The binder covers a long, mostly helical face of tubulin-specific chaperone A, running from a small nonpolar patch near the amino terminus, through a middle rich in charged residues and tyrosines, to a patch built around a phenylalanine and a methionine. All structures and binding outcomes described here come from computation, not measurement.

Target sequence: MPAPSPLKIATQAVSRLVTEEKYYQKELSSQNARIEKLDADIKNGSDTDSNAEFMLKQEQKAMEETKAVFGPLKQRIFEATQRLEEQIATAEGAQDANQDELTKAKEVLASAPKEEA

Starting minibinder, 92 residues: SKSPLEELLEALKKLKKEIEEFIEIYADFPEIVEELEELLAMVEKTIEKTEEAIKKYPPGSPEGFYAVAHYVRMFFAKLKMVIEALKEAESQ

In silico complex, binder last:
């Protein structure tokens, strides 16, 4: 199998990082739901385990660490997106560019999160 | 015999060695190496937290499990993502 093109590599890098960001967004939502359930169980006295308060503390710590992931991850996405833009420009200037790869690259670029103006 | 956390620690250490080997195998693919190095950092963190939990909490206690659960979850999620990236690289 031939080596993947630089355009395809850059496309896949952005796609993987966007997928990773979505995972962490979902994990943050799940952490919040587990914290809400633990708080409710403690408040209602329905927790028969002595460790619910410990679990709550651990989930709160975990949520703070999950929140801290987003800054560096957004920077990585920004850098990968810049590399993808460069590869799109290079491919559009080439006589023999793979049009399927170019179409996919533009779709991935359009779907990537952007900084707010 | 061994506690669940000690079994986990052994598995994590084996995974760390495999990740280090994959970094060498994929050395010519910088974006794959970047993902593997992130995974390596995560397994090292998870090993550290598992070792701390083994020392801090009684064997078999639920507190030890809860103290490491987040790190284990994050590591295996990243591992799955890296495996998918390796499959994509192999299919190119």

The binder meets this face mainly with its second and third helices. Each trial makes substitutions in the binder and is compared with the reference, the best design so far, which is initially the starting sequence.

## Trial 1: positions 31, 63, 77 and 78

Changing glutamate 31 to asparagine, glutamate 63 to methionine, alanine 77 to serine and lysine 78 to leucine leaves predicted affinity about level, and the reference stands. Salt bridges to the target's Arg83, Glu20 and Arg76 disappear. New contacts may compensate: Asn31 hydrogen-bonds to the backbone of target Ile9, and Met63 reaches target Asn51.

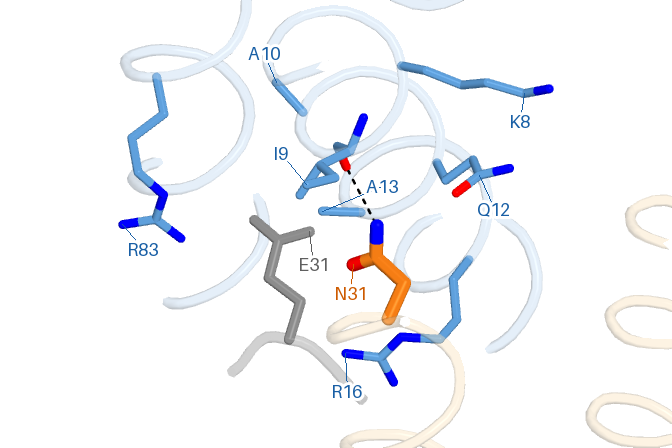
Glutamate 31 (gray) to asparagine (orange), with target residues including Ile9, Gln12 and Arg83 in blue. Dashes in these pictures mark polar contacts in a single prediction; some don't hold up in repeat predictions, and the text doesn't count them.

## Trial 2: positions 38, 66 and 89

Glutamate 38 to aspartate, tyrosine 66 to isoleucine and alanine 89 to valine come out ahead in the prediction and are carried forward. Asp38 keeps the salt bridge to target Arg76, while Val89 only grazes target Met1. Ile66 stays against target Phe54 and Met55 and exchanges Asn51 for Gln58. A compact, branched side chain may suit this patch, although its contribution is not isolated.

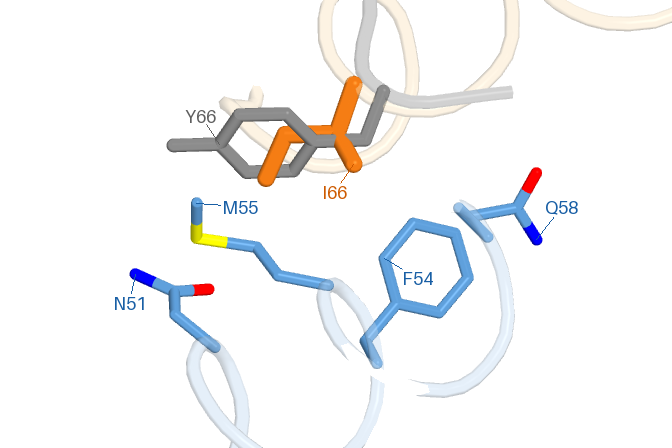
Tyrosine 66 to isoleucine, beside target Phe54, Met55 and Gln58.

## Trial 3: positions 62 and 88

Proline 62 to serine and glutamate 88 to glutamine are expected to hurt greatly. The variant cannot be placed reliably on the target, so its contacts are unknown. It gives up a rigid proline near target Asn51 and the charge that pairs with target Arg16.

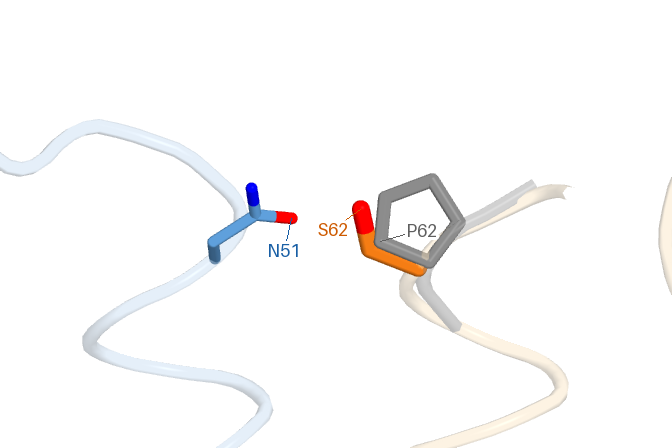
Proline 62 to serine, overlaid on the reference pose near target Asn51.

## Trial 4: positions 70 and 90

With histidine 70 to asparagine and glutamate 90 to asparagine, predicted affinity decreases. Position 70 still rests on target Ala62 and position 90 still skims target Met1, so the contacts do not explain the loss.

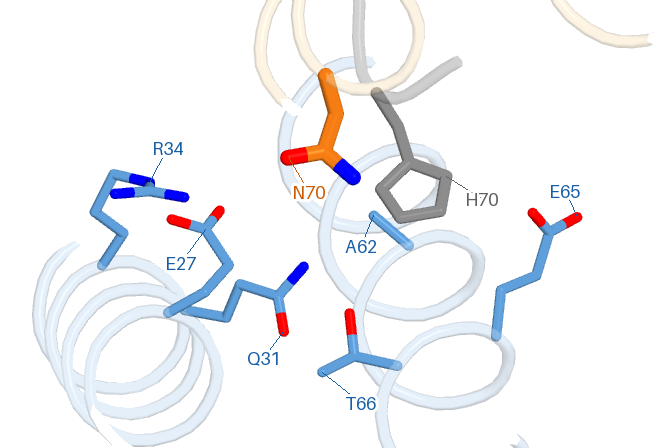
Histidine 70 to asparagine, near target Ala62, Glu65 and Thr66.

## Trial 5: positions 29, 63 and 88

Phenylalanine 29 to tryptophan, glutamate 63 to serine and glutamate 88 to asparagine come out far behind in the prediction. Trp29 settles against target Pro4 and Ser63 retains target Phe54. Asn88, shorter and neutral, loses both the hydrogen bond to target Gln12 and the salt bridge to Arg16, which may contribute.

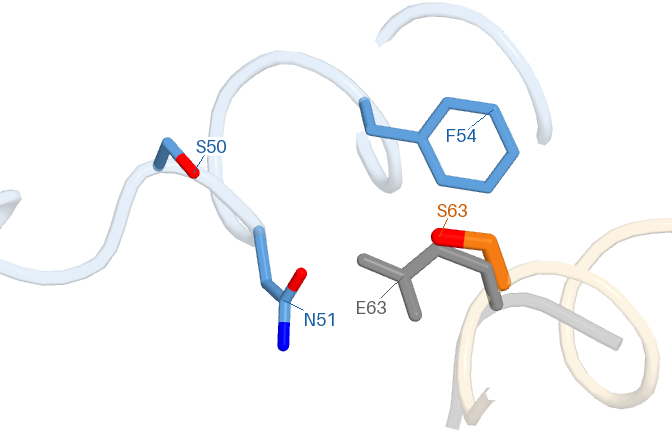
Glutamate 63 to serine, beside target Asn51 and Phe54.

## Trial 6: positions 63 and 70

Glutamate 63 to leucine and histidine 70 to valine are expected to hurt. Leu63 adds target Asn51 to its contact with Phe54, and Val70 stays on target Ala62. The binder's Met74 loses contact with target Tyr24, so the cost may be indirect.

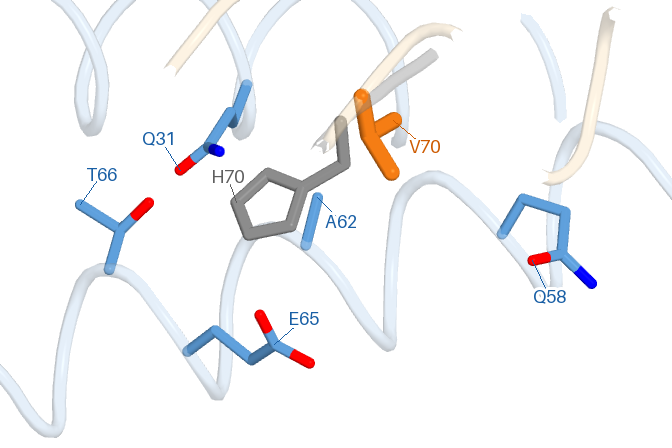
Histidine 70 to valine, near target Gln58, Ala62 and Glu65.

## Trial 7: positions 66 and 88

Isoleucine 66 to leucine and glutamate 88 to alanine make little predicted difference and are not kept. Leu66 holds only target Phe54, while Ala88 loses the bridge to target Arg16 but gains a backbone hydrogen bond to Lys8. A new salt bridge from binder Glu34 to target Arg83 may help offset these losses.

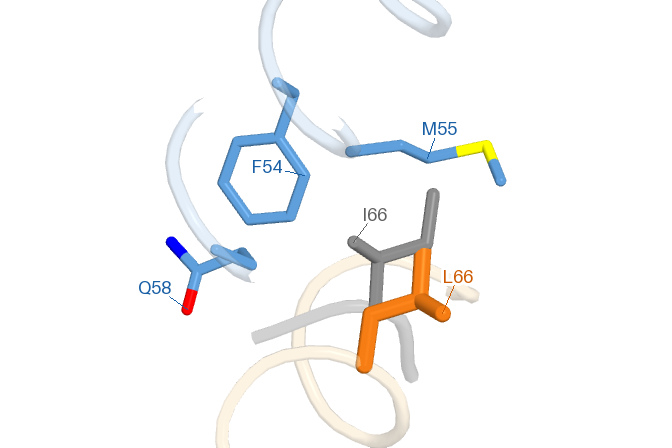
Isoleucine 66 to leucine, beside target Phe54, Met55 and Gln58.

## Trial 8: positions 62, 67, 74 and 88

After proline 62 to tyrosine, alanine 67 to leucine, methionine 74 to leucine and glutamate 88 to glutamine, predicted affinity decreases sharply. Flexible Met74 spans target Tyr23 and Tyr24, whereas branched Leu74 reaches only Tyr24. Gln88 gives up the polar bonds to target Gln12 and Arg16. Tyr62 lies against target Asn51, apparently too small a gain to compensate.

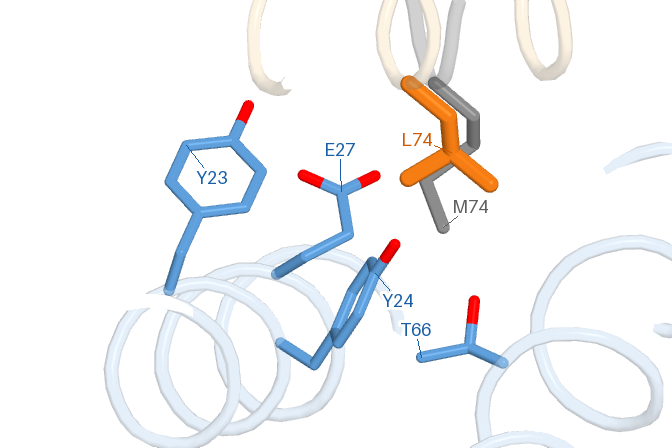
Methionine 74 to leucine, beside target Tyr23 and Tyr24.

## Trial 9: positions 70, 71 and 92

Histidine 70 to serine, tyrosine 71 to asparagine and glutamine 92 to phenylalanine come out behind in the prediction. The shorter residues at 70 and 71 probably lack reach: contact with target Ala62 fades, and the hydrogen bond to target Glu65 goes. Phe92 also loses the glutamine's contacts with target Pro4 and Lys8.

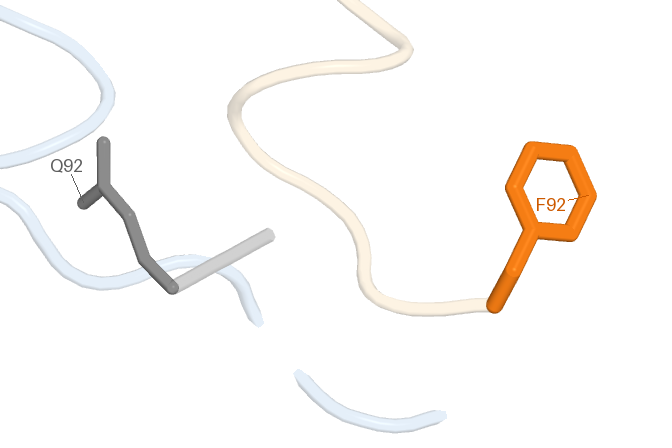
Glutamine 92 to phenylalanine, with the old binder overlaid on the new pose and no target residue close enough to draw.

## Trial 10: positions 35 and 92

Glutamate 35 to lysine and glutamine 92 to methionine are expected to hurt badly. No dependable binding arrangement emerges. In the reference, Glu35 pairs with target Arg76, so reversing its charge could introduce repulsion, though the change at 92 may also matter.

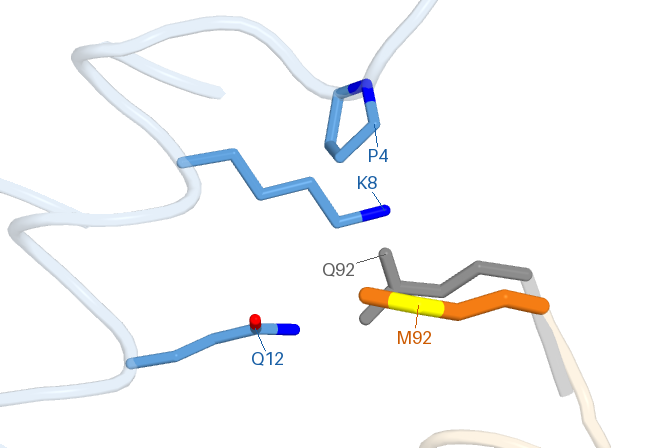
Glutamine 92 to methionine, with target Pro4, Lys8 and Gln12.

## Trial 11: positions 42 and 88

Methionine 42 to phenylalanine and glutamate 88 to leucine decrease predicted affinity. Despite its ring, Phe42 still only brushes target Tyr24. Leu88 remains against target Gln12, but its nonpolar side chain cannot hydrogen-bond there or pair with Arg16, a loss with no evident compensation.

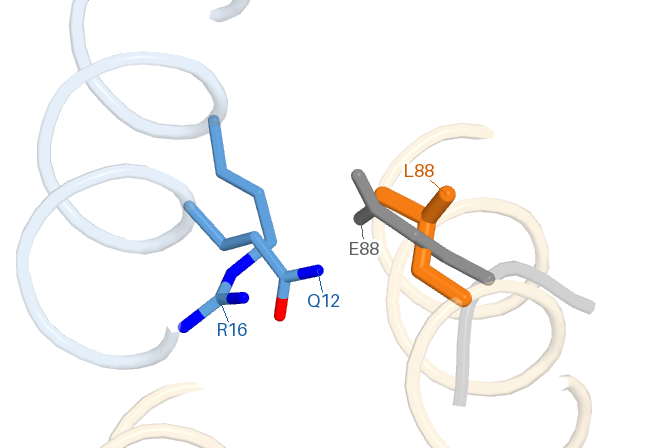
Glutamate 88 to leucine, beside target Gln12 and Arg16.

## Trial 12: positions 63, 66, 78 and 81

Glutamate 63 to glutamine, isoleucine 66 to methionine, lysine 78 to leucine and methionine 81 to arginine fall far behind in the prediction. The placement is too uncertain to yield contacts. Charged arginine may fit poorly where Met81 lies against target Glu20 and Tyr23, but no single substitution can be blamed.

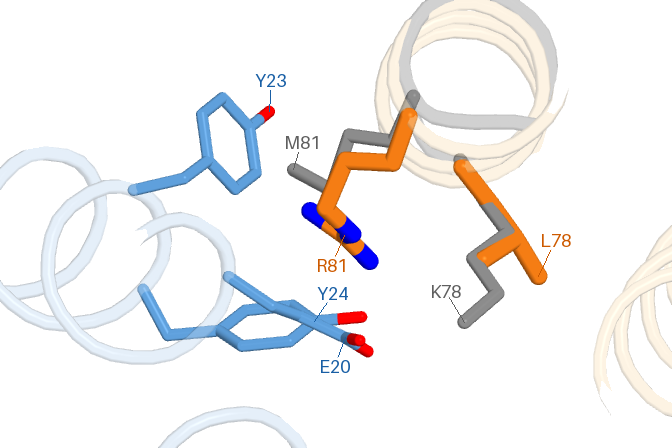
Methionine 81 to arginine and lysine 78 to leucine, overlaid on the reference pose by target Glu20, Tyr23 and Tyr24.

## Trial 13: positions 77 and 81

Alanine 77 to isoleucine and methionine 81 to tyrosine are expected to hurt. Both touch more of the target, Ile77 adding its Tyr24 and Tyr81 its Arg16 and Thr19. The extra contacts do not explain the result, although crowding around target Tyr23 is possible.

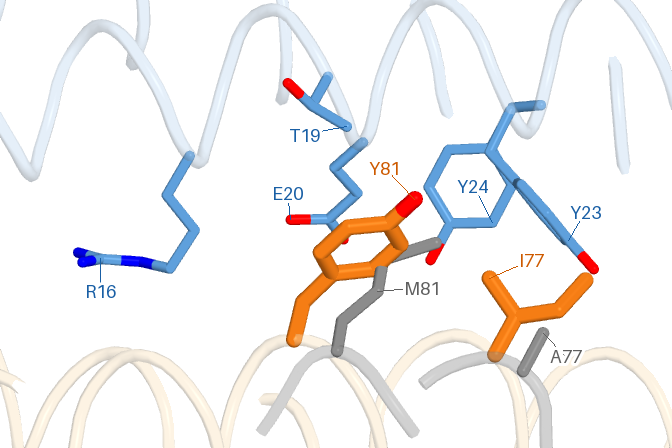
Methionine 81 to tyrosine and alanine 77 to isoleucine, near target Arg16, Tyr23 and Tyr24.

## Trial 14: positions 63 and 78

With glutamate 63 to glutamine and lysine 78 to alanine, predicted affinity increases, and both enter the reference. Gln63 keeps target Phe54 and hydrogen-bonds to Asn51, plausibly because an amide can donate as well as accept. Ala78 gives up a salt bridge to target Glu20 but removes a positive charge beside Arg76. The binder's Phe29 and Ile32 also gain contact with target Ile9.

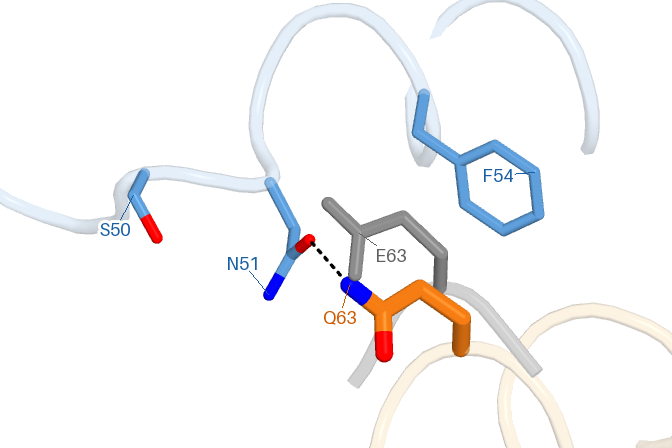
Glutamate 63 to glutamine, beside target Asn51 and Phe54.

## Trial 15: positions 42 and 85

Methionine 42 to arginine and alanine 85 to phenylalanine are expected to help, and are retained. Where methionine hardly reaches the target, Arg42 forms a salt bridge with its Glu20 and a hydrogen bond with its Tyr24, despite nearby Arg76. Phe85 extends alanine's contact with target Arg16 across Gln12 and Ala13. Either gain could underlie the improvement.

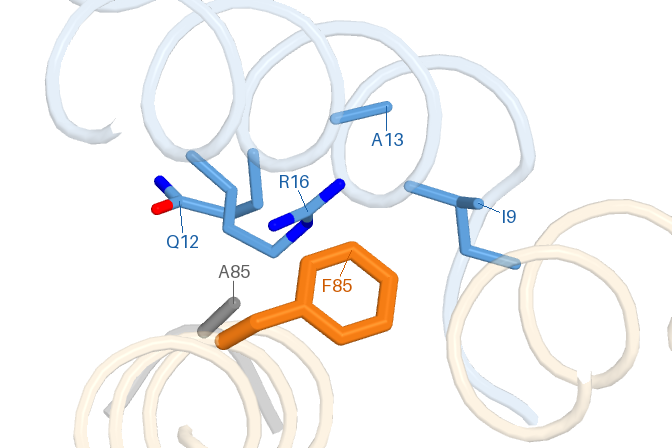
Alanine 85 to phenylalanine, beside target Gln12, Ala13 and Arg16.

## Trial 16: positions 35, 70, 74 and 78

Glutamate 35 to histidine, histidine 70 to asparagine, methionine 74 to lysine and alanine 78 to valine come out ahead in the prediction, giving a new reference. His35 trades salt bridges with target Arg16 and Arg76 for a hydrogen bond to Arg16 and contact with Ala13. Lys74 lays its long chain against target Tyr23 and Tyr24 and adds a hydrogen bond to Thr66. Val78 makes only glancing contacts. Asn70, still on target Ala62, also features in the setback of trial 4, so the gain probably arises elsewhere.

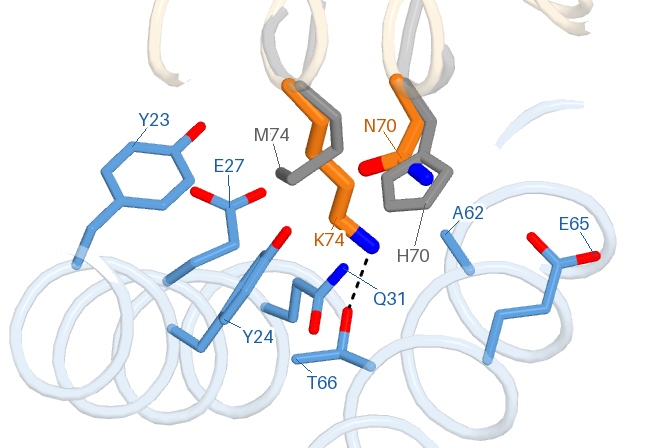
Methionine 74 to lysine and histidine 70 to asparagine, near target Tyr23, Tyr24, Ala62 and Thr66.

## Trial 17: positions 35, 63, 66 and 70

Changing histidine 35, glutamine 63, isoleucine 66 and asparagine 70 each to glutamate decreases predicted affinity. Glu35 pairs with target Arg16, but Glu63 loses the hydrogen bond to target Asn51, Glu66 leaves target Phe54 and Gln58, and Glu70 scarcely meets target Ala62. Clustered carboxylates probably suit this partly nonpolar end poorly.

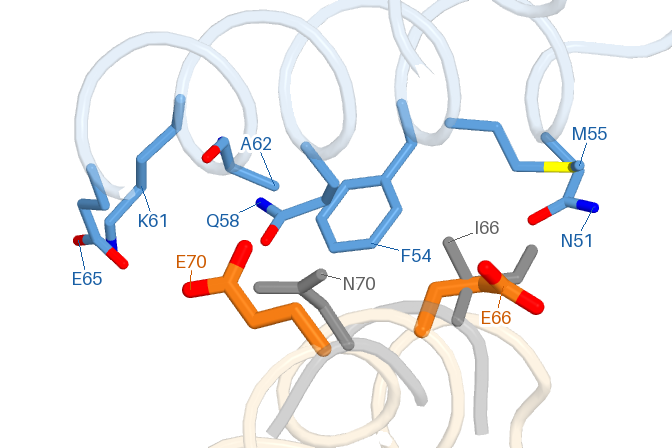
Asparagine 70 and isoleucine 66 to glutamate, near target Phe54, Met55, Gln58 and Ala62.

## Trial 18: positions 32, 78, 85 and 89

Isoleucine 32 to tryptophan, valine 78 to glutamate, phenylalanine 85 to leucine and valine 89 to tryptophan are expected to hurt severely. Trp32 adds target Pro4, but Trp89, perhaps too bulky, loses valine's fit against target Pro4, Ile9 and Gln12. Leu85 no longer covers target Ala13, and Glu78 pairs with target Arg16 at the price of a like charge beside Glu20.

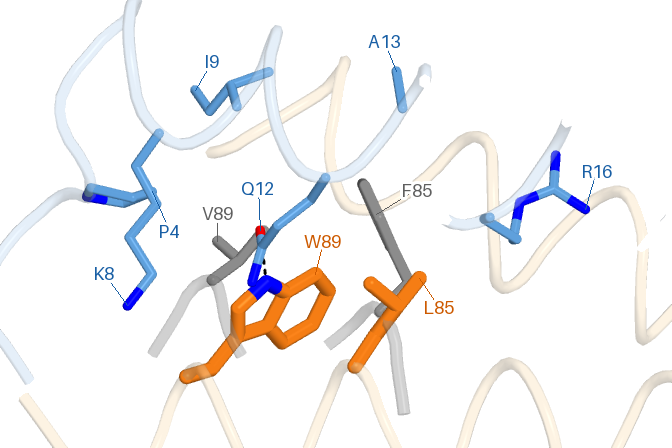
Valine 89 to tryptophan and phenylalanine 85 to leucine, near target Pro4, Ile9, Gln12 and Ala13.

## The resulting design

The best design is that of trial 16, which accumulates the substitutions of trials 2, 14, 15 and 16 and comes out far ahead of the start, with a confidently predicted interface.

Final sequence: SKSPLEELLEALKKLKKEIEEFIEIYADFPEIVEHLEDLLARVEKTIEKTEEAIKKYPPGSPQGFIAVANYVRKFFAVLKMVIEFLKEVESQ

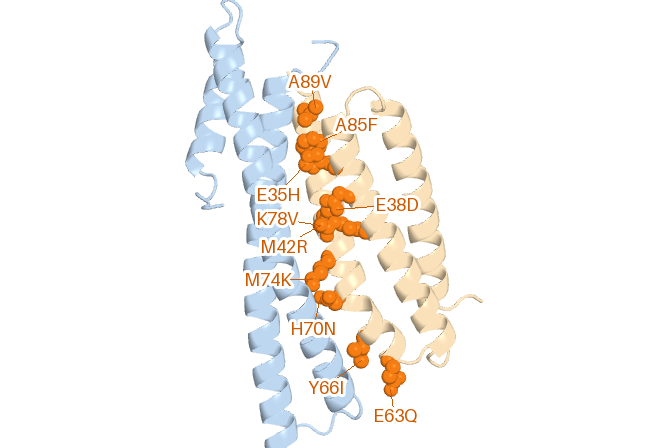
The final complex, with the target pale blue, the binder pale orange and side chains that differ from the start as orange spheres.

The predictions favor well-fitted nonpolar side chains at both ends of the site, although the substitutions are judged only in groups. Near the target's amino terminus, binder Phe29, Ile32, Phe85 and Val89 cover target Pro4, Ile9, Gln12 and Ala13. At the other end, binder Tyr57, Gln63 and Ile66 gather on target Phe54, with the amide at 63 bonding to target Asn51.

In the middle, they favor polar partners: binder His35 and Asp38 for the target's arginines, Arg42 for target Glu20 and Tyr24, Tyr71 for target Glu65, Arg73 for target Glu27, and Lys74 for target Thr66. A small residue at binder position 77 and methionine at 81 suit target Tyr23, alongside a small neutral residue at 78. The predictions disfavor combinations that put bulky replacements at binder positions 77, 81 or 89, lysine at 35, short side chains at both 70 and 71, or a cluster of glutamates facing the target's Phe54 end.